# A minibinder on the strands of a Nitrospira beta-barrel

The binder covers a broad surface of beta strands and adjoining loops, where aromatic and aliphatic side chains lie among charged ones. This surface belongs to a TonB-dependent receptor-like beta-barrel domain-containing protein from unclassified Nitrospira. All structures and outcomes described here are computed, and none is measured.

Target sequence: MTTHNHCSSSSTDVRPEQIISYEVGYQGWWWGHRLRTRVNGFFNHISDLIAFRNPTSNPLNPARPMNGGVADIYGGEAGLEILVTSWLSGFANYAYQEIGQSSTGFSRRGFPHHKVNAGLRIKWSPFTGEFLYHHVGAASYPLADAFTNLAPFFPPGTVLPQEQVPAYNLLNLRLGYMVWQQQTGDTVREAELALSVFNALNDEHREHPLGDLLGTRVMGWLTIKL

The starting design is a 92-residue minibinder with three helices: MSEEQKRDERVEKSYYKIMRKLDVIEEAADEAFEIARRTLLGNGLDEEFEKYKEKYDEFKEKLNDMYSLVFDAQMDAMAPPGASPEFKRYRR

Here is the predicted structure of the unmutated complex.
């Protein structure tokens, strides 16, 4: 067998993953520009996907990074932002993402498929309020980071166990009181005393399989703007 | 009604007036575009129409930037001094 390498010890000869991307988007205005809406979509086709494989029939041979797969990553988002009155505004948005994969290698990293964010802001002097809601759908995070060193010993296409992270809902509140305000010309000086409640629903969750459980927290703030 | 609330209402009215004026400009531009479309395509001047359409699309993009700047300014004007940075981050 003739070798073509003389001075190189490289065990891999991989190319960059190639991406073809398609995007569309729309932004609209409604109610005399009190309501701004958007819708976006994307489709990414990735070829020459790099995965660890053992290309031989001998399972004791180490796997190595090799090009040889295709993935389609697609999704979209929609959102709105609204100015209801001089003292009430808000937003809501939704994002969806999916991976369609036809490679014979190990699966790519898991992720949430659905995310929702919403917010409401109230400014009714001397009171202020901010409300933030987040929903993150269930996701699989591969504990295969802990098994990555074992991947060379598995046949191509082997699915490793992954830890599921359940969906969670997070509500954050901020309630403020303007204790002092002074306007001098074009300068506004103000002081605000506020109370923030993080995770008001007490949704104990991990955002990553190895992360800590997150519970309700309460904090007080004094903000001075001179 | 507090002085701050009265000021916020005056600021909102001013932003609303700006939006109304931009709407008039947009309506006039859209009308001119429709006339240009019928006239140029109807007389076999397709390349001239495509040049006009390119500039019209650039104008519409810039006009949308102006709408967005005014809208964002009004949204930011409602923020309290200790506003959560997360609110703005997730709004988009």
């Amino acid at each position: 067998m003739t070798t073509h390498n003389h001075c190189s010890s490289s065990s891999t000869d991989v190319r960059p993953e190639q991406i073809i991307s398609y995007e569309v988007g729309y932004q609209g205005w409604w109610w005399g520009h009190r309501l701004r809406t958007r819708v976006n979509g994307f489709f990414n086709h990735i070829s020459d996907l790099i995965a660890f494989r053992n290309p031989t029939s001998n399972p004791l041979n180490p796997a190595r990074p090799m090009n040889g797969g295709v993935a389609d990553i697609y999704g979209g988002e929609a959102g709105l932002e609204i100015l209801v009155t001089s003292w009430l505004s808000g937003f809501a948005n939704y994002a969806y993402q999916e991976i369609g994969q036809s490679s014979t290698g190990f699966s790519r990293r898991g992720f949430p498929h659905h995310k929702v964010n919403a917010g409401l802001r109230i400014k009714w002097s001397p009171f202020t309020g901010e409300f933030l809601y987040h929903h993150v759908g269930a996701a699989s995070y591969p504990l295969a980071d802990a098994f990555t060193n074992l991947a060379p010993f598995f046949p191509p296409g082997t699915v490793l166990p992954q830890e599921q992270v359940p969906a969670y809902n997070l509500l954050n509140l901020r309630l403020g009181y303007m204790v002092w305000q002074q306007q001098t010309g074009d300068t506004v000086r103000e002081a605000e005393l506020a109370l923030s409640v993080f995770n008001a629903l007490n949704d104990e969750h991990r955002e990553h399989p190895l992360g800590d459980l997150l519970g309700t927290r309460v904090m007080g703030w004094l903000t001075i703007k001179l | 009604m507090s002085e701050e609330q009265k000021r916020d209402e005056r600021v909102e009215k001013s932003y609303y007036k700006i939006m109304r004026k931009l709407d008039v400009i947009e309506e006039a531009a859209d009308e001119a575009f429709e006339i240009a479309r019928r006239t140029l395509l109807g007389n076999g001047l397709d390349e001239e129409f495509e040049k006009y359409k390119e500039k019209y699309d650039e104008f519409k993009e810039k006009l949308n930037d102006m709408y967005s700047l005014v809208f964002d300014a009004q949204m930011d004007a409602m923020a309290p001094p200790g506003a959560s940075p997360e609110f703005k981050r997730y709004r988009r």

Each variant is made from and compared with the current lead, initially the starting design. Its mutations carry forward only if it ranks better.

## Helix 3 and the loop before it

F87V, in helix 3, leaves the ranking about the same. The binder's Phe87 lies against target Phe91, Gly119, Leu120, Arg121 and Leu132, whereas valine reaches only Arg121 and Glu130. A new salt bridge from binder Asp8 to target Lys123 may offset the smaller footprint.

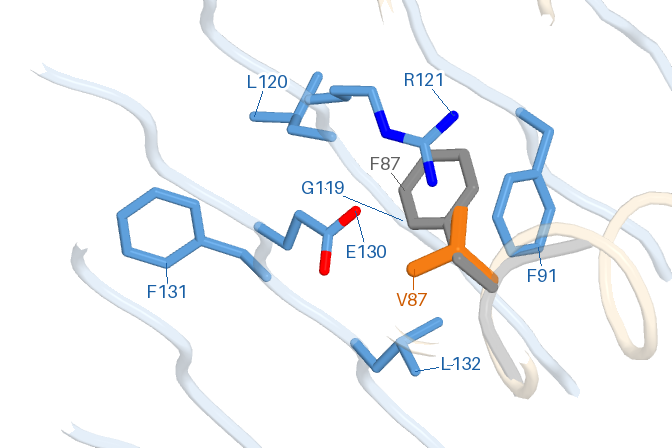
F87V beside target Phe91, Arg121, Glu130 and Leu132, with the old side chain gray, the new one orange and target residues blue. Dashes in these pictures mark polar contacts in a single prediction; the description keeps to bonds found in a majority of the models.

Together, S2V, P80E and R91N rank worse. The binder's Ser2 loses its hydrogen bond to target Ser125, and Glu80 trades proline's packing on target Arg121, Thr128 and Glu130 for a backbone hydrogen bond to Lys123. Asn91 still touches target Phe91 and escapes the like charge of Arg36, but gives up the salt bridge to Glu81. Any of these losses could matter.

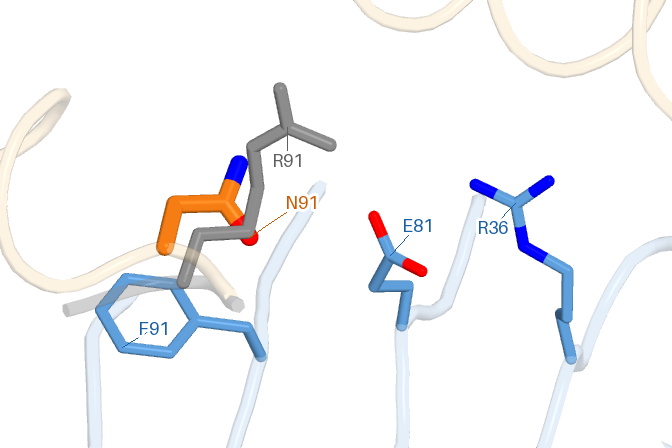
R91N with target Arg36, Glu81 and Phe91.

The loop mutation A79Y is predicted to destabilize the complex. Tyrosine rests on target Arg121, which alanine only grazes, but binder Pro80 and Ser84 both lose contact with target Glu130. The bulky ring may disturb how the loop sits.

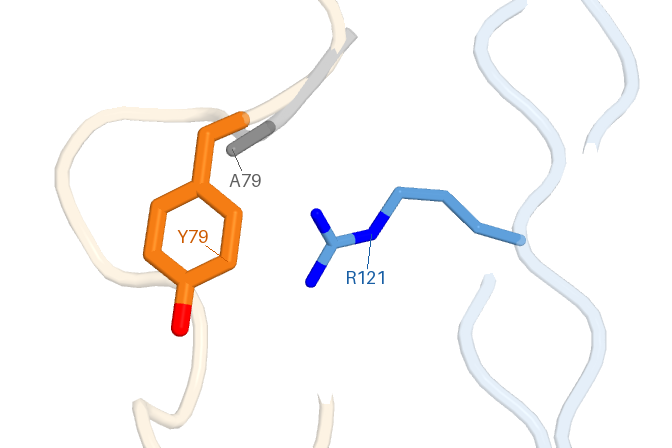
A79Y next to target Arg121.

## The helices along the barrel

Combining R7E, E9Y and Y90F makes little difference to the ranking. The binder's Arg7 gives up both a hydrogen bond to target Gln183 and an unfavorable approach to Lys123, while Tyr9 finds no stable partner. Phe90 preserves tyrosine's packing on target Phe91, Asn117 and His134 and its backbone bond to Asn93, so the hydroxyl appears dispensable.

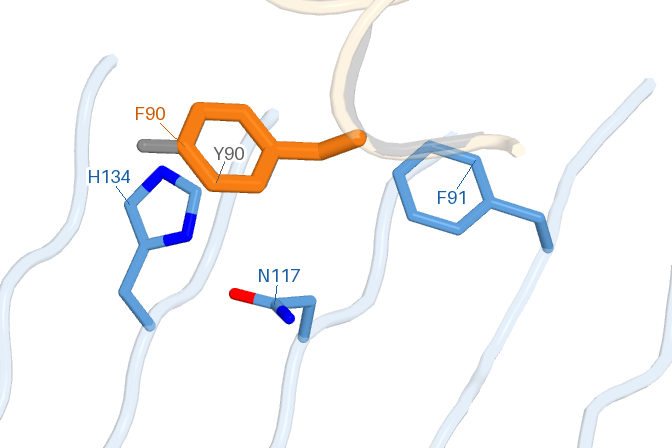
Y90F against target Phe91, Asn117 and His134.

The variant carrying E4I, E9L and N64L ranks worse. Binder Ile4 still meets target Gln181 but cannot keep glutamate's salt bridge to Lys123, and Leu9 makes no lasting contact. In helix 2, Leu64 leans on target Trp29 in place of asparagine's hydrogen bonds to Gln27 and Trp29. Losing these polar partnerships is a plausible cost, though no mutation is isolated.

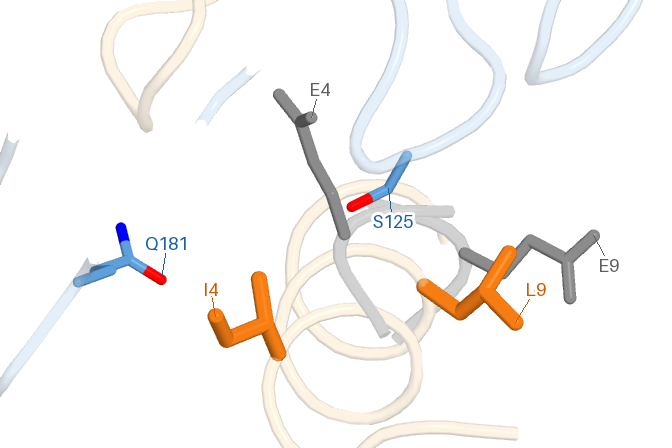
E4I and E9L with target Ser125 and Gln181, the old binder laid onto the new pose.

With A83F, in the loop, the ranking holds roughly steady. Alanine skims target Arg121, Glu130 and Arg174, and phenylalanine merely brushes Arg174 and Thr223. Nearby binder contacts are reshuffled, but the ring finds no firm seat.

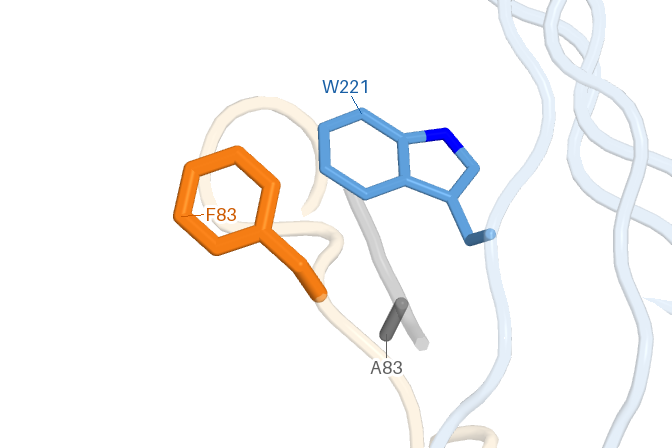
A83F near target Trp221, the old binder laid onto the new pose.

Y67N, S68K and D72M, all in helix 2, are together predicted to destabilize the complex severely. Binder Asn67 keeps target His33 but loses Trp29, which Lys68 now touches, and Met72 cannot replace aspartate's salt bridge to target Arg36. The pose shifts, and binder Asn64 loses its hydrogen bonds. Removing an acid and adding a base near the positive Arg36 is a likely cause.

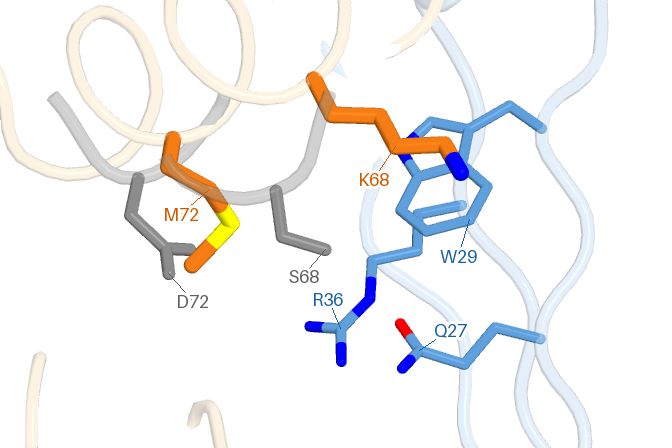
S68K and D72M beside target Gln27, Trp29 and Arg36.

E12P, Y67N and R92M rank about level with the current lead. Binder Pro12 drops glutamate's contacts with target Arg34 and Ser86, and Met92 loses a backbone bond to Arg38, while new packing of helix 1 on target Leu83 may compensate. Here binder Asn67 retains both target Trp29 and His33, hydrogen-bonding to the latter. This suggests that the preceding variant suffers mainly from positions 68 and 72.

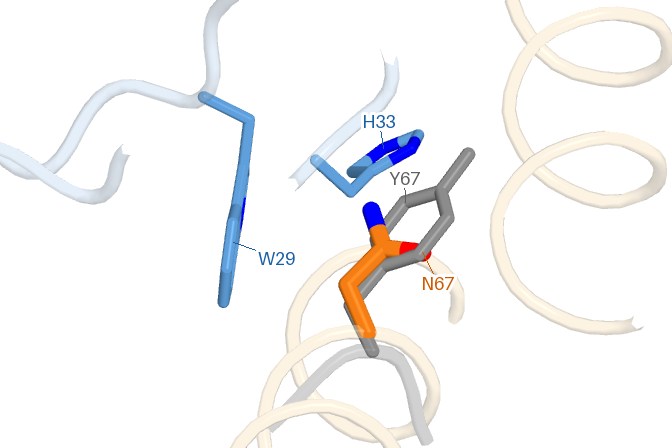
Y67N against target Trp29 and His33.

## Helix 1 and the target's loops

Q5M has no clear effect on the ranking. The binder's Gln5 only grazes target Trp124 and Ser125. Methionine settles against Ser125, but packing on so small a polar residue seems to offer little.

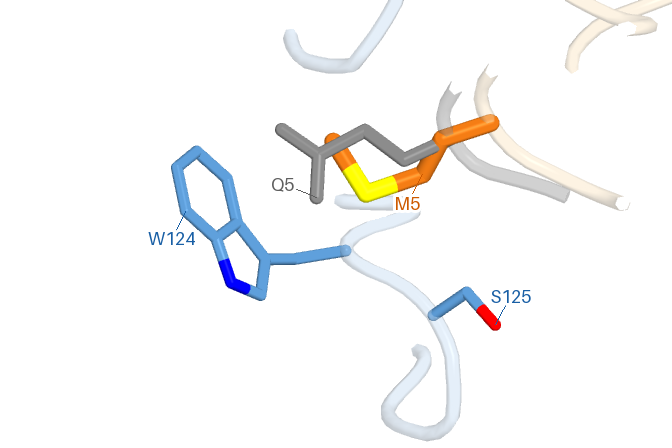
Q5M near target Trp124 and Ser125.

E9D is also predicted to leave the stability of the complex essentially unchanged. The binder's shorter acid forms a hydrogen bond to target Ser86, which glutamate hardly reaches. That bond may do little more than replace bonds to water.

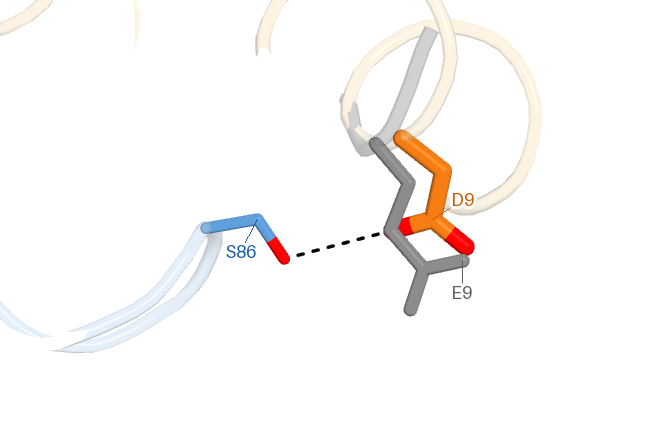
E9D beside target Ser86.

Q5N is predicted to stabilize the complex, and it becomes the current lead. In place of glutamine's glancing contact, binder Asn5 fits against target Trp124 and Ser125 and hydrogen-bonds to the Ser125 backbone. Binder Met1 also meets Trp124. The shorter amide seems to place its polar group where glutamine does not, and methionine offers no equivalent bond.

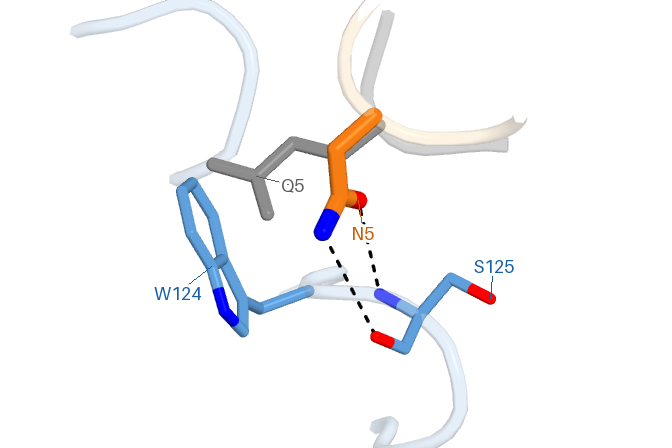
Q5N with target Trp124 and Ser125.

## The strand face under helices 2 and 3

F71L ranks worse than the current lead. The binder's Phe71 spreads across target Trp29, Arg34, Arg36, Glu81 and Leu83, and leucine loses Arg34 and Glu81. A broad, flat ring probably suits this patch because it covers the nonpolar stems of charged side chains as well as the hydrophobic residues.

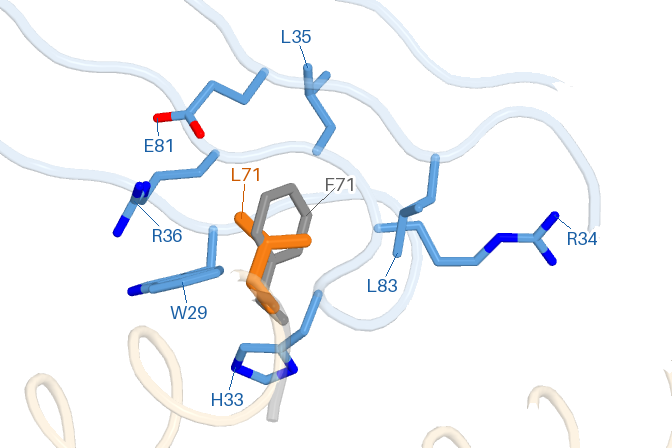
F71L among target Trp29, Arg34, Arg36, Glu81 and Leu83.

N64F is predicted to destabilize the complex. The binder's new ring touches target Gln27 and Trp29 but cannot reproduce asparagine's hydrogen bonds to them. Binder Met78 also comes away from target Trp87, Leu88 and Ser89. Together with the earlier leucine, this points to a preference for a polar side chain at position 64.

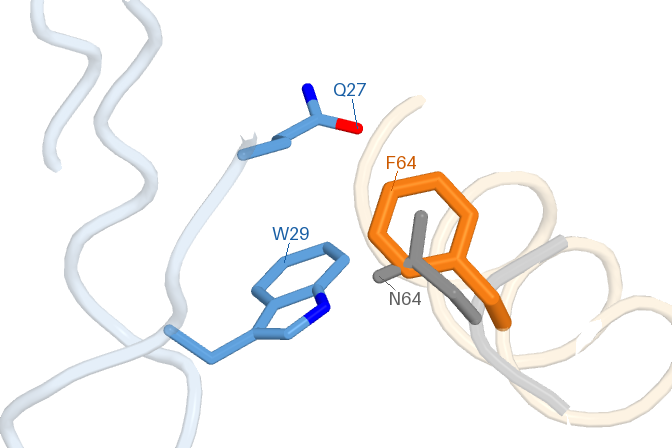
N64F against target Gln27 and Trp29.

A worse ranking follows from F87T. Binder Thr87 makes only faint contact with target Phe91, Arg121, Glu130 and Leu132, where phenylalanine packs closely, and binder Ser84 loses its backbone bond to Glu130. The similarly sized valine is tolerated in the starting design, so threonine's hydroxyl may be a poor match for this largely nonpolar site.

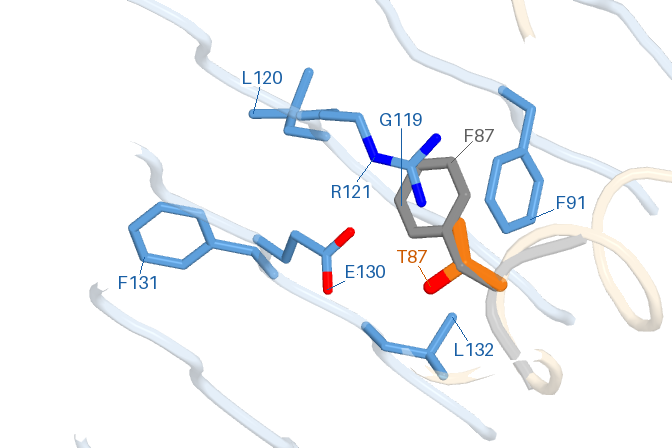
F87T over target Phe91, Arg121, Glu130 and Leu132.

M78I, A79L and F87I together rank far worse. Binder Ile78 abandons methionine's packing along target Ser86, Trp87, Leu88 and Ser89, leaving a backbone bond to Lys123. Binder Leu79 presses on target Arg121, and Ile87 keeps part of phenylalanine's site but loses Gly119 and Leu120. Binder Asn5 also loses its hold. Given the valine result, positions 78 and 79 are likelier culprits than 87, though this remains an inference.

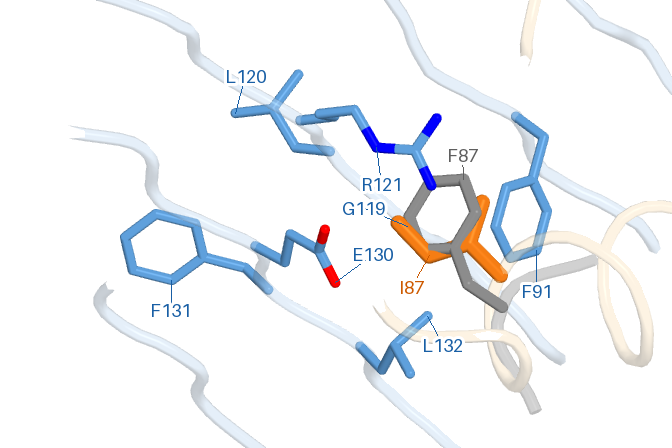
F87I with target Phe91, Gly119, Leu120, Arg121 and Leu132.

## Helix 2 and the loop after it

The combination of Y67F, A77S and P81D is predicted to destabilize the complex. Binder Phe67 keeps its packing on target Trp29 and His33, and Ser77 keeps the backbone bond to Lys123. Asp81, however, forfeits proline's contacts with target Met178, Glu190, Glu192 and Thr223 and brings a negative charge close to Glu190. That repulsion may contribute, as may the loss of binder Asn5's contacts.

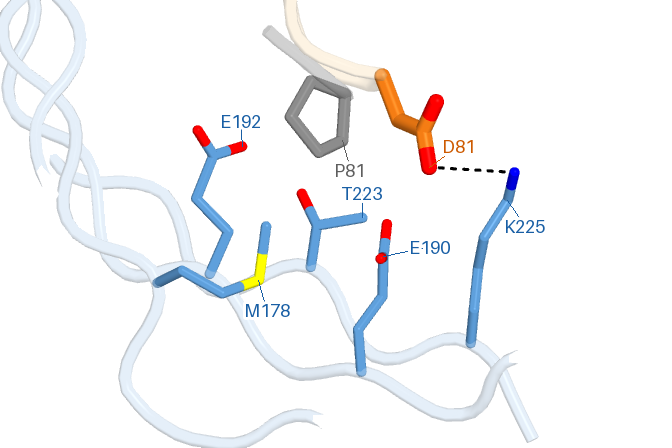
P81D near target Met178, Glu190, Glu192 and Thr223.

E12M, S68D and A83F together rank better, and all three carry forward. Binder Met12 stays against target Ser86 without glutamate's salt bridge to Arg34. Binder Asp68 turns serine's hydrogen bond with target Arg36 into a salt bridge and adds a hydrogen bond to Gln27. Unlike alanine, binder Phe83 packs on target Trp221 and makes a backbone bond to Arg174. A83F alone is neutral in the starting design, and the new acid complements Arg36, so S68D is a plausible contributor, but the credit belongs to the combination.

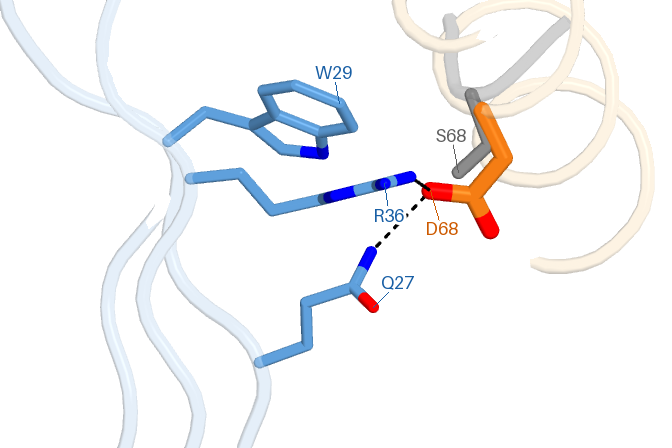
S68D with target Gln27, Trp29 and Arg36.

## The whole interface

The best design overall carries Q5N, E12M, S68D and A83F. It ranks far better than the starting design, and its interface is predicted with confidence.

Final sequence: MSEENKRDERVMKSYYKIMRKLDVIEEAADEAFEIARRTLLGNGLDEEFEKYKEKYDEFKEKLNDMYDLVFDAQMDAMAPPGFSPEFKRYRR

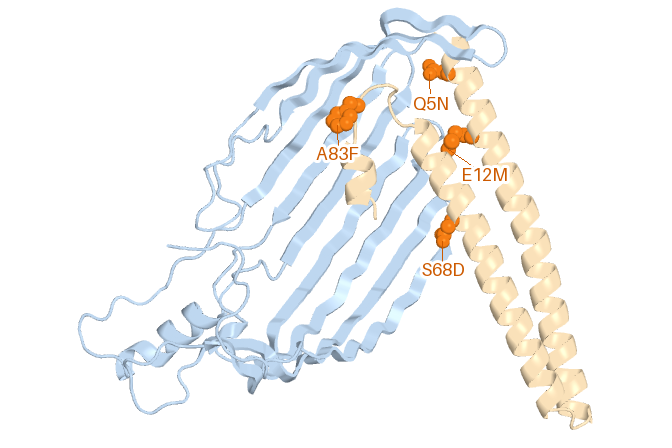
The whole final complex, with the target pale blue, the binder pale orange and the side chains that differ from the start as orange spheres.

The predictions favor a binder that combines broad packing with well-placed polar groups. In helix 2, they favor an aromatic ring at position 71 over target Trp29 and Leu83, and hydrogen-bonding asparagine at 64 facing Gln27 and Trp29. In helix 1, asparagine at 5 suits the backbone of target Ser125. On evidence from combined mutations, acids at binder positions 68 and 72 suit target Arg36, and methionine at 78 suits the stretch from target Ser86 to Ser89.

In the binder's loop, the models favor a small residue at 79 and, less certainly, the prolines at 80 and 81. Helix 3 is best served by nonpolar side chains against the target's Phe91 patch: phenylalanine at 87, with valine tolerated, and either tyrosine or phenylalanine at 90.

The changes to avoid, by these predictions, are hydrophobic replacements for binder Asn64, a smaller side chain at 71, bulk at 79 and a small polar residue at 87. Positive charge near target Arg36 at binder position 68, and negative charge near target Glu190 at position 81, also look unfavorable.